Side-chain swaps in a nanobody against 7,8-dihydroneopterin aldolase

The target is 7,8-dihydroneopterin aldolase from Bacteroidota: MDVIRLRNIRLYAFHGCLPQETAIGTDYRVDLWVWGDLTQSKKSDNLADTVDYVRLHAIVAREMAQPAKLLEHVVERILQAIWTQEPQVLRAKVRVEKLSPPIGGDVAGVSITVDEYKPN

The starting nanobody, numbered sequentially along its chain, is: QVQLAESGGGLVQPGGSLRLSCSASGGIDSLKAMGWYRQAPGKQRELVASIGSDIVGATNYADSVKGRFTISRDNVEKRVYLEMNNLKPEDTAVYYCNARGRRSDYWGQGTQVTVSS

A model of the two together, with the target as the first chain:
Amino acid sequence: MDVIRLRNIRLYAFHGCLPQETAIGTDYRVDLWVWGDLTQSKKSDNLADTVDYVRLHAIVAREMAQPAKLLEHVVERILQAIWTQEPQVLRAKVRVEKLSPPIGGDVAGVSITVDEYKPN
Amino acid sequence: QVQLAESGGGLVQPGGSLRLSCSASGGIDSLKAMGWYRQAPGKQRELVASIGSDIVGATNYADSVKGRFTISRDNVEKRVYLEMNNLKPEDTAVYYCNARGRRSDYWGQGTQVTVSS
């Protein structure tokens, strides 16, 4: 299986449970890997035969734009949208990282990473 | 220097609507978000709504205004709007425009919204 990677997607969003997280917001980094069979698009050179990374980015952007209390909930929304809207994708890995989290220490980020095969 | 100018406040009956506007002039270094806060007499200033300035345009709303208020923006003109529908007496407050840069936080002078029978 071949992989398409969207690296270091930067977004401003309002996820979390603490008032400063939801009121102020912060910067996020999202990394996305999708696995699929690119045999047809390698031969055809046709955009319709590939997994469209513009649509993948749009999925990430849309789901990150809706506040959630938990980062894993946002990751789940991203995965479900990929399964529904990009049926050629067979496996996806998503990492959502909240930068400069308000947890009292000098921590650069907190992230959730999920790596799943498309459900049956 | 950065200046924020609010407009659109006023007196309205319960159930009515208002549209607030805020424009930013001057340079805001790395604009991150714009939003609306409100403060009623004797209460702390509270978030009403925020919108991110990147292409995503993420939004967040206070629970008390969800479904009734809508924030939107015009990044070219550096304006932010608040559409307020189904207004209630509890919405009576001074509404402040806010702009957040990378290292800075700017506030307008406020506009009064009064919801009264």

All structures and binding outcomes here are computer predictions, not laboratory measurements.

1. What does the swap A33P, in the nanobody's CDR1, do to the starting design? Result: The mutant is predicted to bind more weakly. Neither version settles into a reliable position on the target, so no contact can explain the difference. The starting design remains the parent, the best design so far and the one on which the next swap is made.

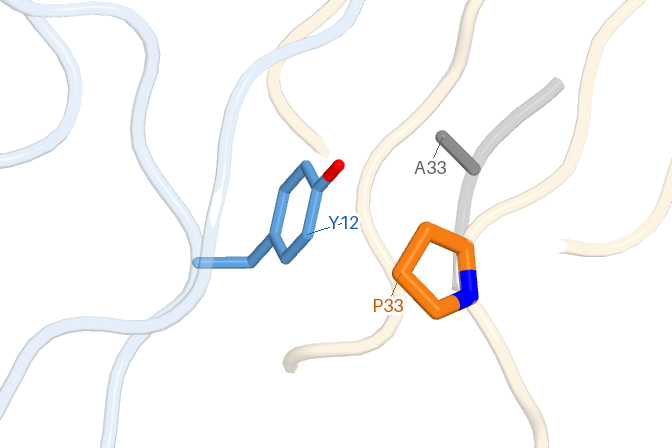
A33P near target Y12, with the old side chain in gray, the new one in orange and target residues in blue. Only one of the repeated predictions is pictured each time, with dashes for its possible hydrogen bonds; some don't hold up in repeat predictions, and the text doesn't count them.

2. How does the nanobody fare with R100M, in CDR3? Result: Computed binding goes down. Methionine keeps a long, flexible side chain while dropping the positive charge, but with both complexes uncertain, neither property can be tied to the outcome.

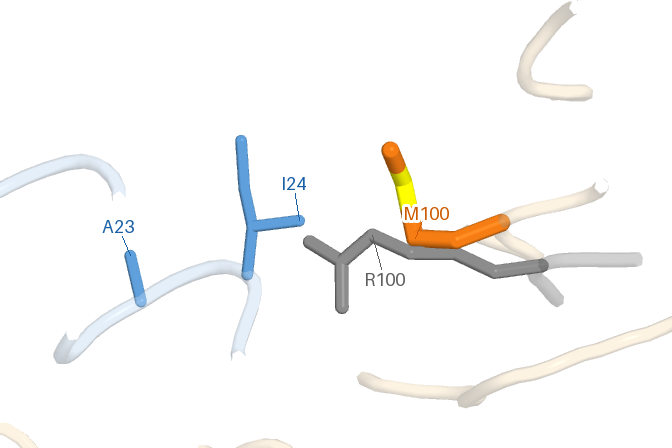
R100M with target A23 and I24.

3. What if the charge at that position is reversed, with R100D? Result: This swap is expected to hurt. Aspartate is much shorter than arginine as well as negative. The model cannot place this mutant with confidence, so the cause stays open.

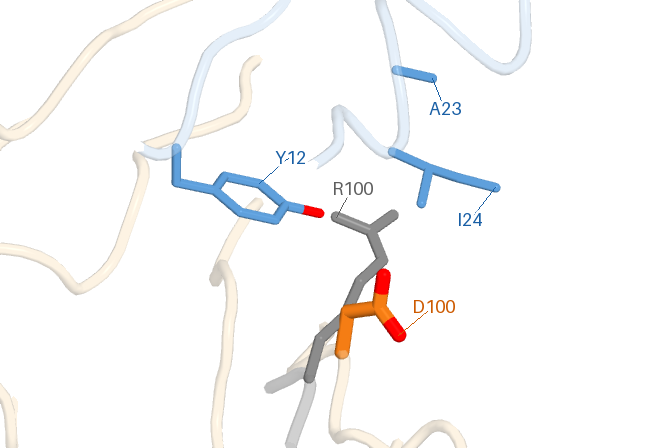
R100D with target Y12, A23 and I24.

4. And if the charge is kept, with R100K? Result: The mutant comes out behind in the prediction, again without a dependable pose. Lysine is positive too, which suggests that charge alone does not reproduce what arginine offers. R100 stays.

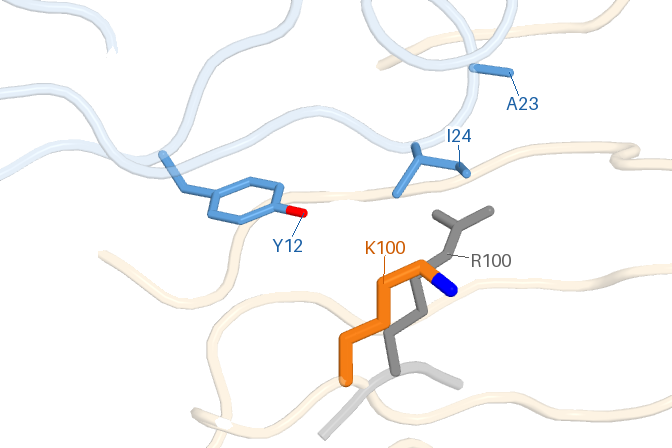
R100K with target Y12, A23 and I24.

5. What follows from A58L, which enlarges a nonpolar side chain in CDR2? Result: Weaker binding is predicted. Leucine needs considerably more room than alanine, but neither complex is defined well enough to show whether crowding is responsible. The parent is unchanged.

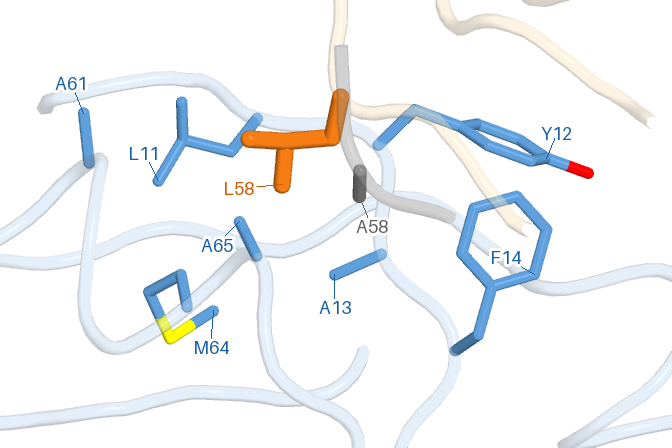
A58L with target residues including F14, A61, M64 and A65.

6. What is the effect of S53M, also in CDR2? Result: The mutant is predicted to bind more tightly, and it becomes the parent. The nanobody now takes up a credible position on the target, yet M53 itself makes no lasting contact there. The benefit may be indirect, perhaps through the shape of the loop, since the residue's own contacts do not explain it.

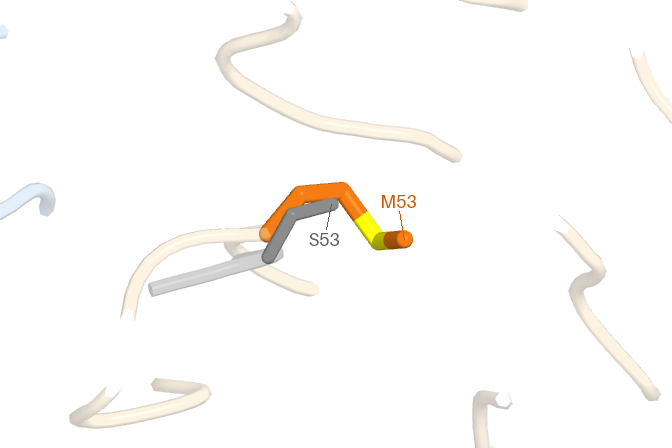
S53M, with no target residue close enough to be drawn.

7. On this new parent, what does V56T in CDR2 do? Result: Computed binding falls. In the parent, V56 rests against target L11, on a strand, and A65, on a helix; the mutant has no reliable pose. Threonine has nearly valine's shape but replaces a methyl with a hydroxyl, which probably suits these nonpolar neighbors poorly.

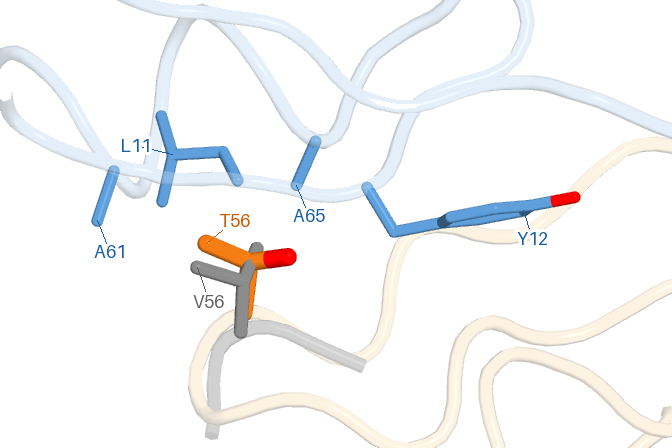
V56T with target L11, Y12, A61 and A65.

8. How does D54S, in the same loop, compare with the parent? Result: It comes out far behind in the prediction. The nanobody's D54 lies against target Y12 and hydrogen-bonds to its backbone, whereas the serine mutant cannot be placed confidently. Serine is shorter and uncharged, and may be unable to maintain this link to the target's strand.

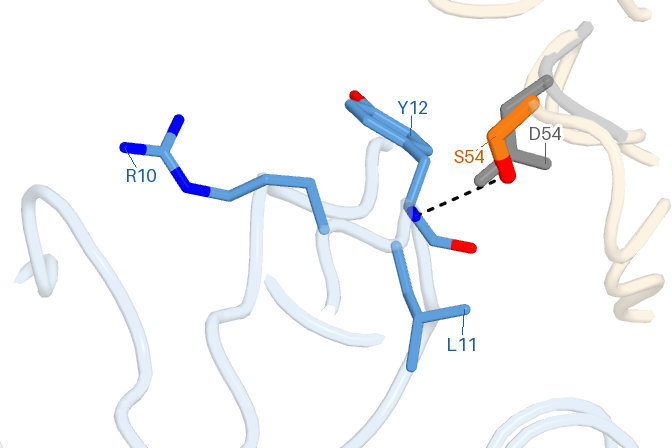
D54S with target R10, L11 and Y12.

9. What does A33P do now that the parent carries S53M? Result: The mutant is predicted to bind much more weakly. The parent's A33 sits against target Y12, and with proline the complex becomes uncertain. Proline restricts the backbone and lacks an amide hydrogen, so it plausibly distorts the end of CDR1 where it meets the tyrosine.

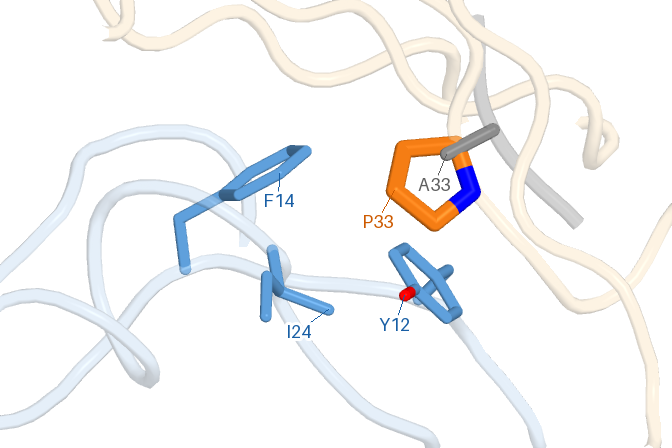
A33P laid onto the parent's pose, with target Y12, F14 and I24.

10. What happens with S50H, at the start of CDR2? Result: Computed binding drops sharply. The nanobody's S50 nestles against target F14 and hydrogen-bonds to the backbone of A23; the mutant loses any well-defined pose. Histidine can also form hydrogen bonds, but its ring is probably too bulky for the space that serine occupies.

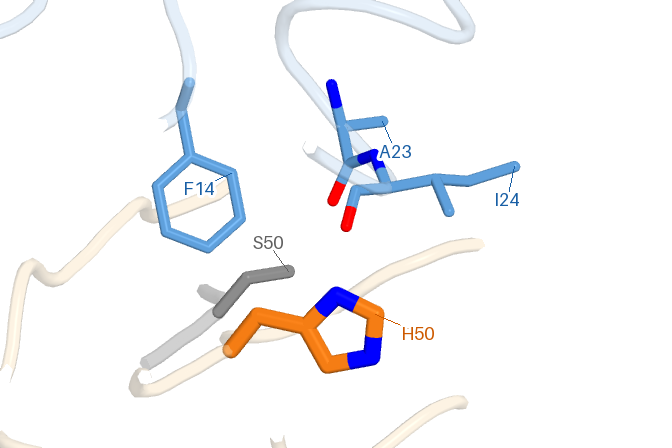
S50H with target F14, A23 and I24.

11. How does R100K fare in the S53M background? Result: The swap is expected to hurt badly. R100 leans on I24, in a helical part of the target, and no trustworthy complex emerges with lysine. Arginine's contact here is packing, with no salt bridge, so it makes sense that preserving the charge might not be enough.

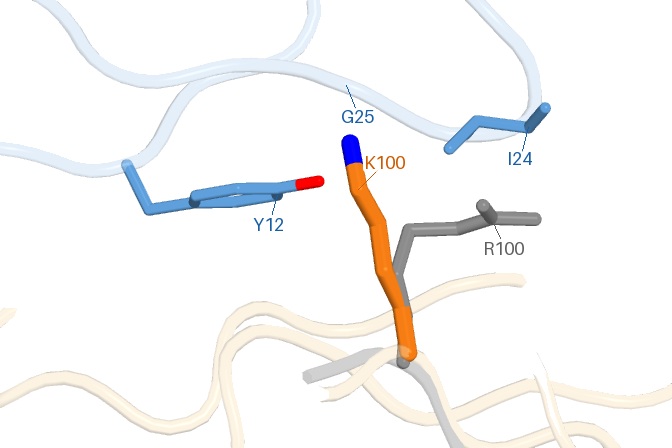
R100K with target Y12, I24 and G25.

12. What about a branched, nonpolar side chain there, with R100L? Result: Predicted binding is essentially unchanged. Where arginine packs against target I24, leucine only grazes I24 and Y12. The positive charge therefore looks dispensable, although these contacts do not explain why leucine is tolerated when lysine is not. The parent keeps R100.

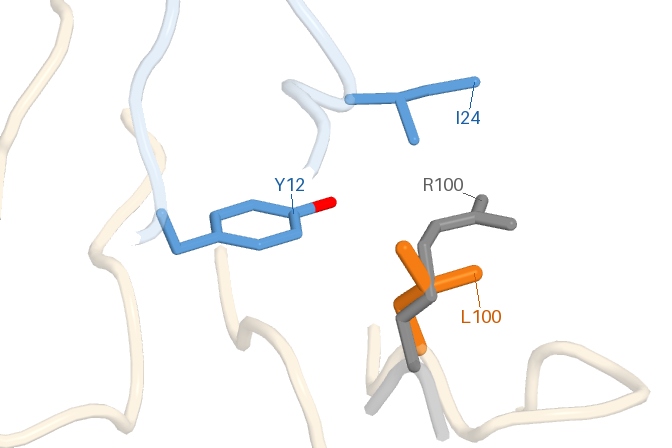
R100L with target Y12 and I24.

13. What does I55Y, in CDR2, change? Result: The mutant is predicted to bind much more tightly. The nanobody's I55 has no persistent contact with the target. Y55 hydrogen-bonds to the backbone of target R10, on a strand, and both hydrogen-bonds to and packs against H57, on a helix. Tyrosine's longer reach, flat ring and hydroxyl probably let it bridge these two elements as isoleucine cannot. The parent now carries S53M and I55Y.

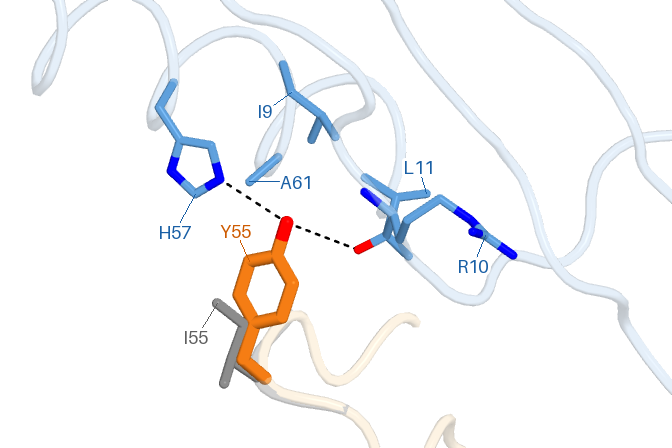
I55Y with target residues including R10, L11 and H57.

14. With tyrosine next door, what does V56T do? Result: It comes out behind in the prediction. This time the mutant has a defined pose: T56 keeps valine's contact with target L11 but meets A61 in place of A65. All three target side chains are nonpolar, so the likely cost is burying a hydroxyl with no hydrogen-bond partner. V56 is retained.

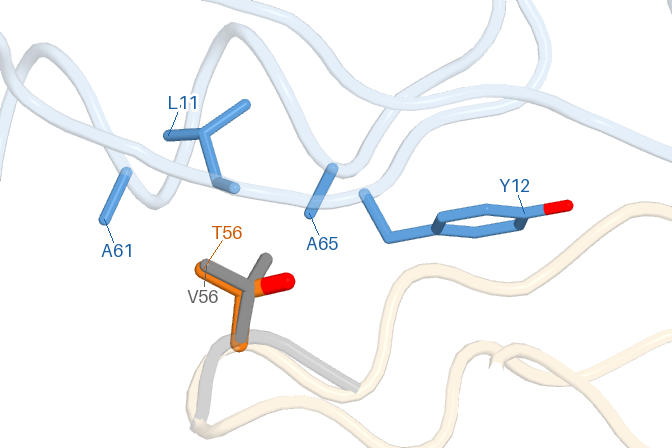
V56T with target L11, Y12, A61 and A65.

15. What comes of adding a methyl group to CDR2 with G52A? Result: Computed binding stays about level. Glycine only brushes target Y12 and F14, while alanine packs against both. Elsewhere, though, the nanobody's V56 loses its contact with target A65. The gain and the loss may cancel, and the swap is not carried forward.

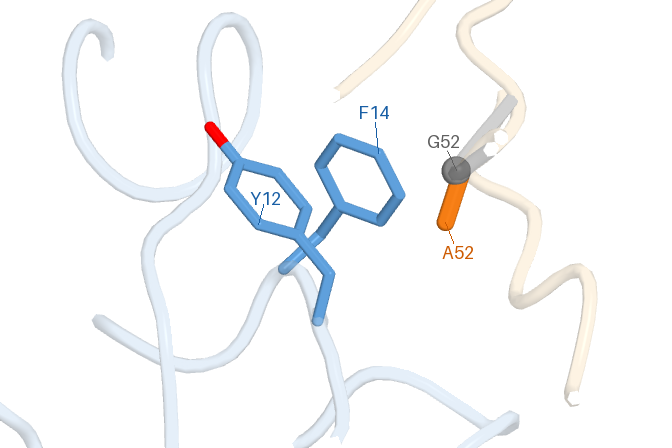
G52A with target Y12 and F14.

16. How does A33V, in CDR1, compare with the parent? Result: Computed binding goes up. Alanine reaches only target Y12, while valine packs against both Y12 and F14. Its extra methyl groups appear to fill space beside the two aromatic rings, without the backbone constraint that proline imposes. A33V joins S53M and I55Y in the parent.

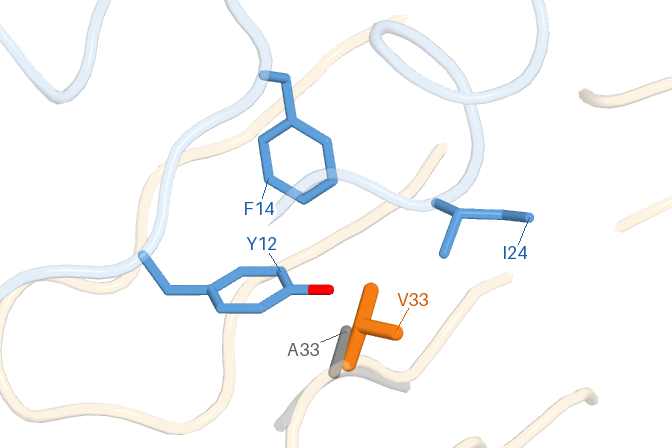
A33V with target Y12, F14 and I24.

17. What does the same alanine-to-valine swap do in CDR2, as A58V? Result: Much weaker binding is predicted. The nanobody's A58 fits between target F14 and A65, and the valine mutant has no dependable pose. Together with the earlier leucine mutant, this suggests a gap with room for little more than a methyl group. A58 stays.

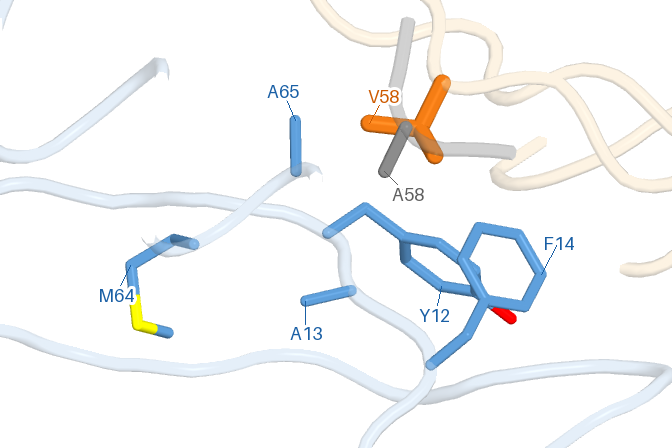
A58V with target residues including F14, M64 and A65.

18. What is the effect of an aromatic ring in CDR3, with R100F? Result: The mutant falls far behind in the prediction. The parent's R100 packs against target I24, but with phenylalanine the model no longer places the nanobody reliably. A rigid ring may fit poorly here. Given the differing outcomes for leucine and methionine, each against its own parent, nonpolar character alone is no guide at this position.

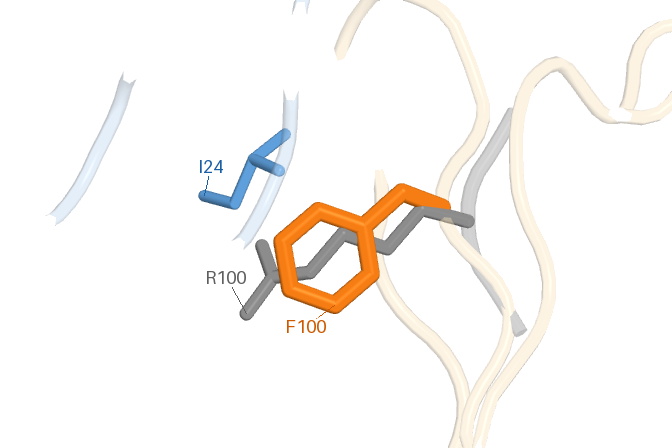
R100F with target I24.

19. What happens when a CDR2 side chain is trimmed with V56A? Result: The prediction is about even with the parent. Alanine makes only glancing contact with target L11 and A65, both of which valine packs against. Meanwhile the nanobody's Y55 gains a contact with L11 and its D54 loses one, so a small adjustment of the loop may compensate. Since threonine is disfavored, polarity seems to matter more here than size. The parent keeps V56.

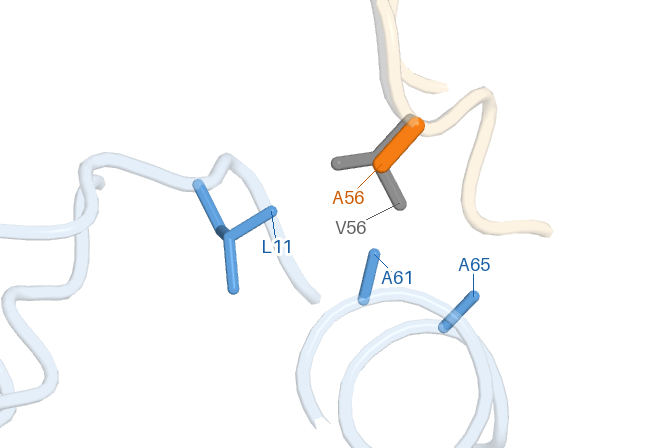
V56A with target L11, A61 and A65.

The best design overall carries A33V, S53M and I55Y. It is predicted to bind much more tightly than the starting nanobody, and its modelled interface is a confident one. Its sequence is: QVQLAESGGGLVQPGGSLRLSCSASGGIDSLKVMGWYRQAPGKQRELVASIGMDYVGATNYADSVKGRFTISRDNVEKRVYLEMNNLKPEDTAVYYCNARGRRSDYWGQGTQVTVSS

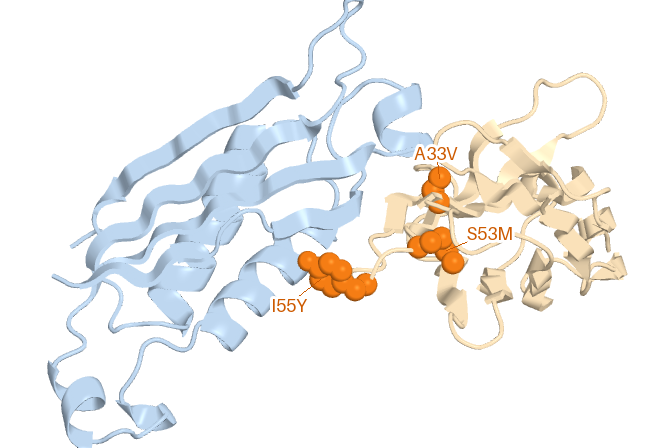
The final complex, with the target in pale blue, the nanobody in pale orange and the side chains that differ from the start as orange spheres.

The predictions favor a binder that fits closely around target Y12 and F14, with CDR2 supplying much of the interface. At nanobody position 55 they favor tyrosine, which links the backbone of target R10 to H57 and gives the largest single gain. D54 holds the backbone of target Y12, and the small, polar S50 holds that of A23. Position 33 does best with valine, which reaches both Y12 and F14. Position 58 suits alanine, between target F14 and A65, and position 56 suits valine or alanine, facing L11 and A65. Methionine is preferred to serine at 53, apparently indirectly, while 52 accepts glycine or alanine. In CDR3, position 100 takes arginine or leucine beside target I24.

Other nanobody residues complete the modelled interface, though no swap tests them. K32 packs against target Y12 and forms a salt bridge with D27. In the framework, L47 rests on target A23, and N60 meets F14, T22 and P67 while hydrogen-bonding to the T22 backbone.

The predictions disfavor proline at 33, histidine's bulk at 50, serine at 54, threonine's hydroxyl at 56, valine or leucine at 58, and lysine or phenylalanine at 100. Methionine and aspartate at 100 are also disfavored, though only on the evidence of poorly defined complexes. Overall, the model favors added size where it reaches new target partners, as at 33 and 55, and small side chains where the fit already looks snug, as at 50 and 58.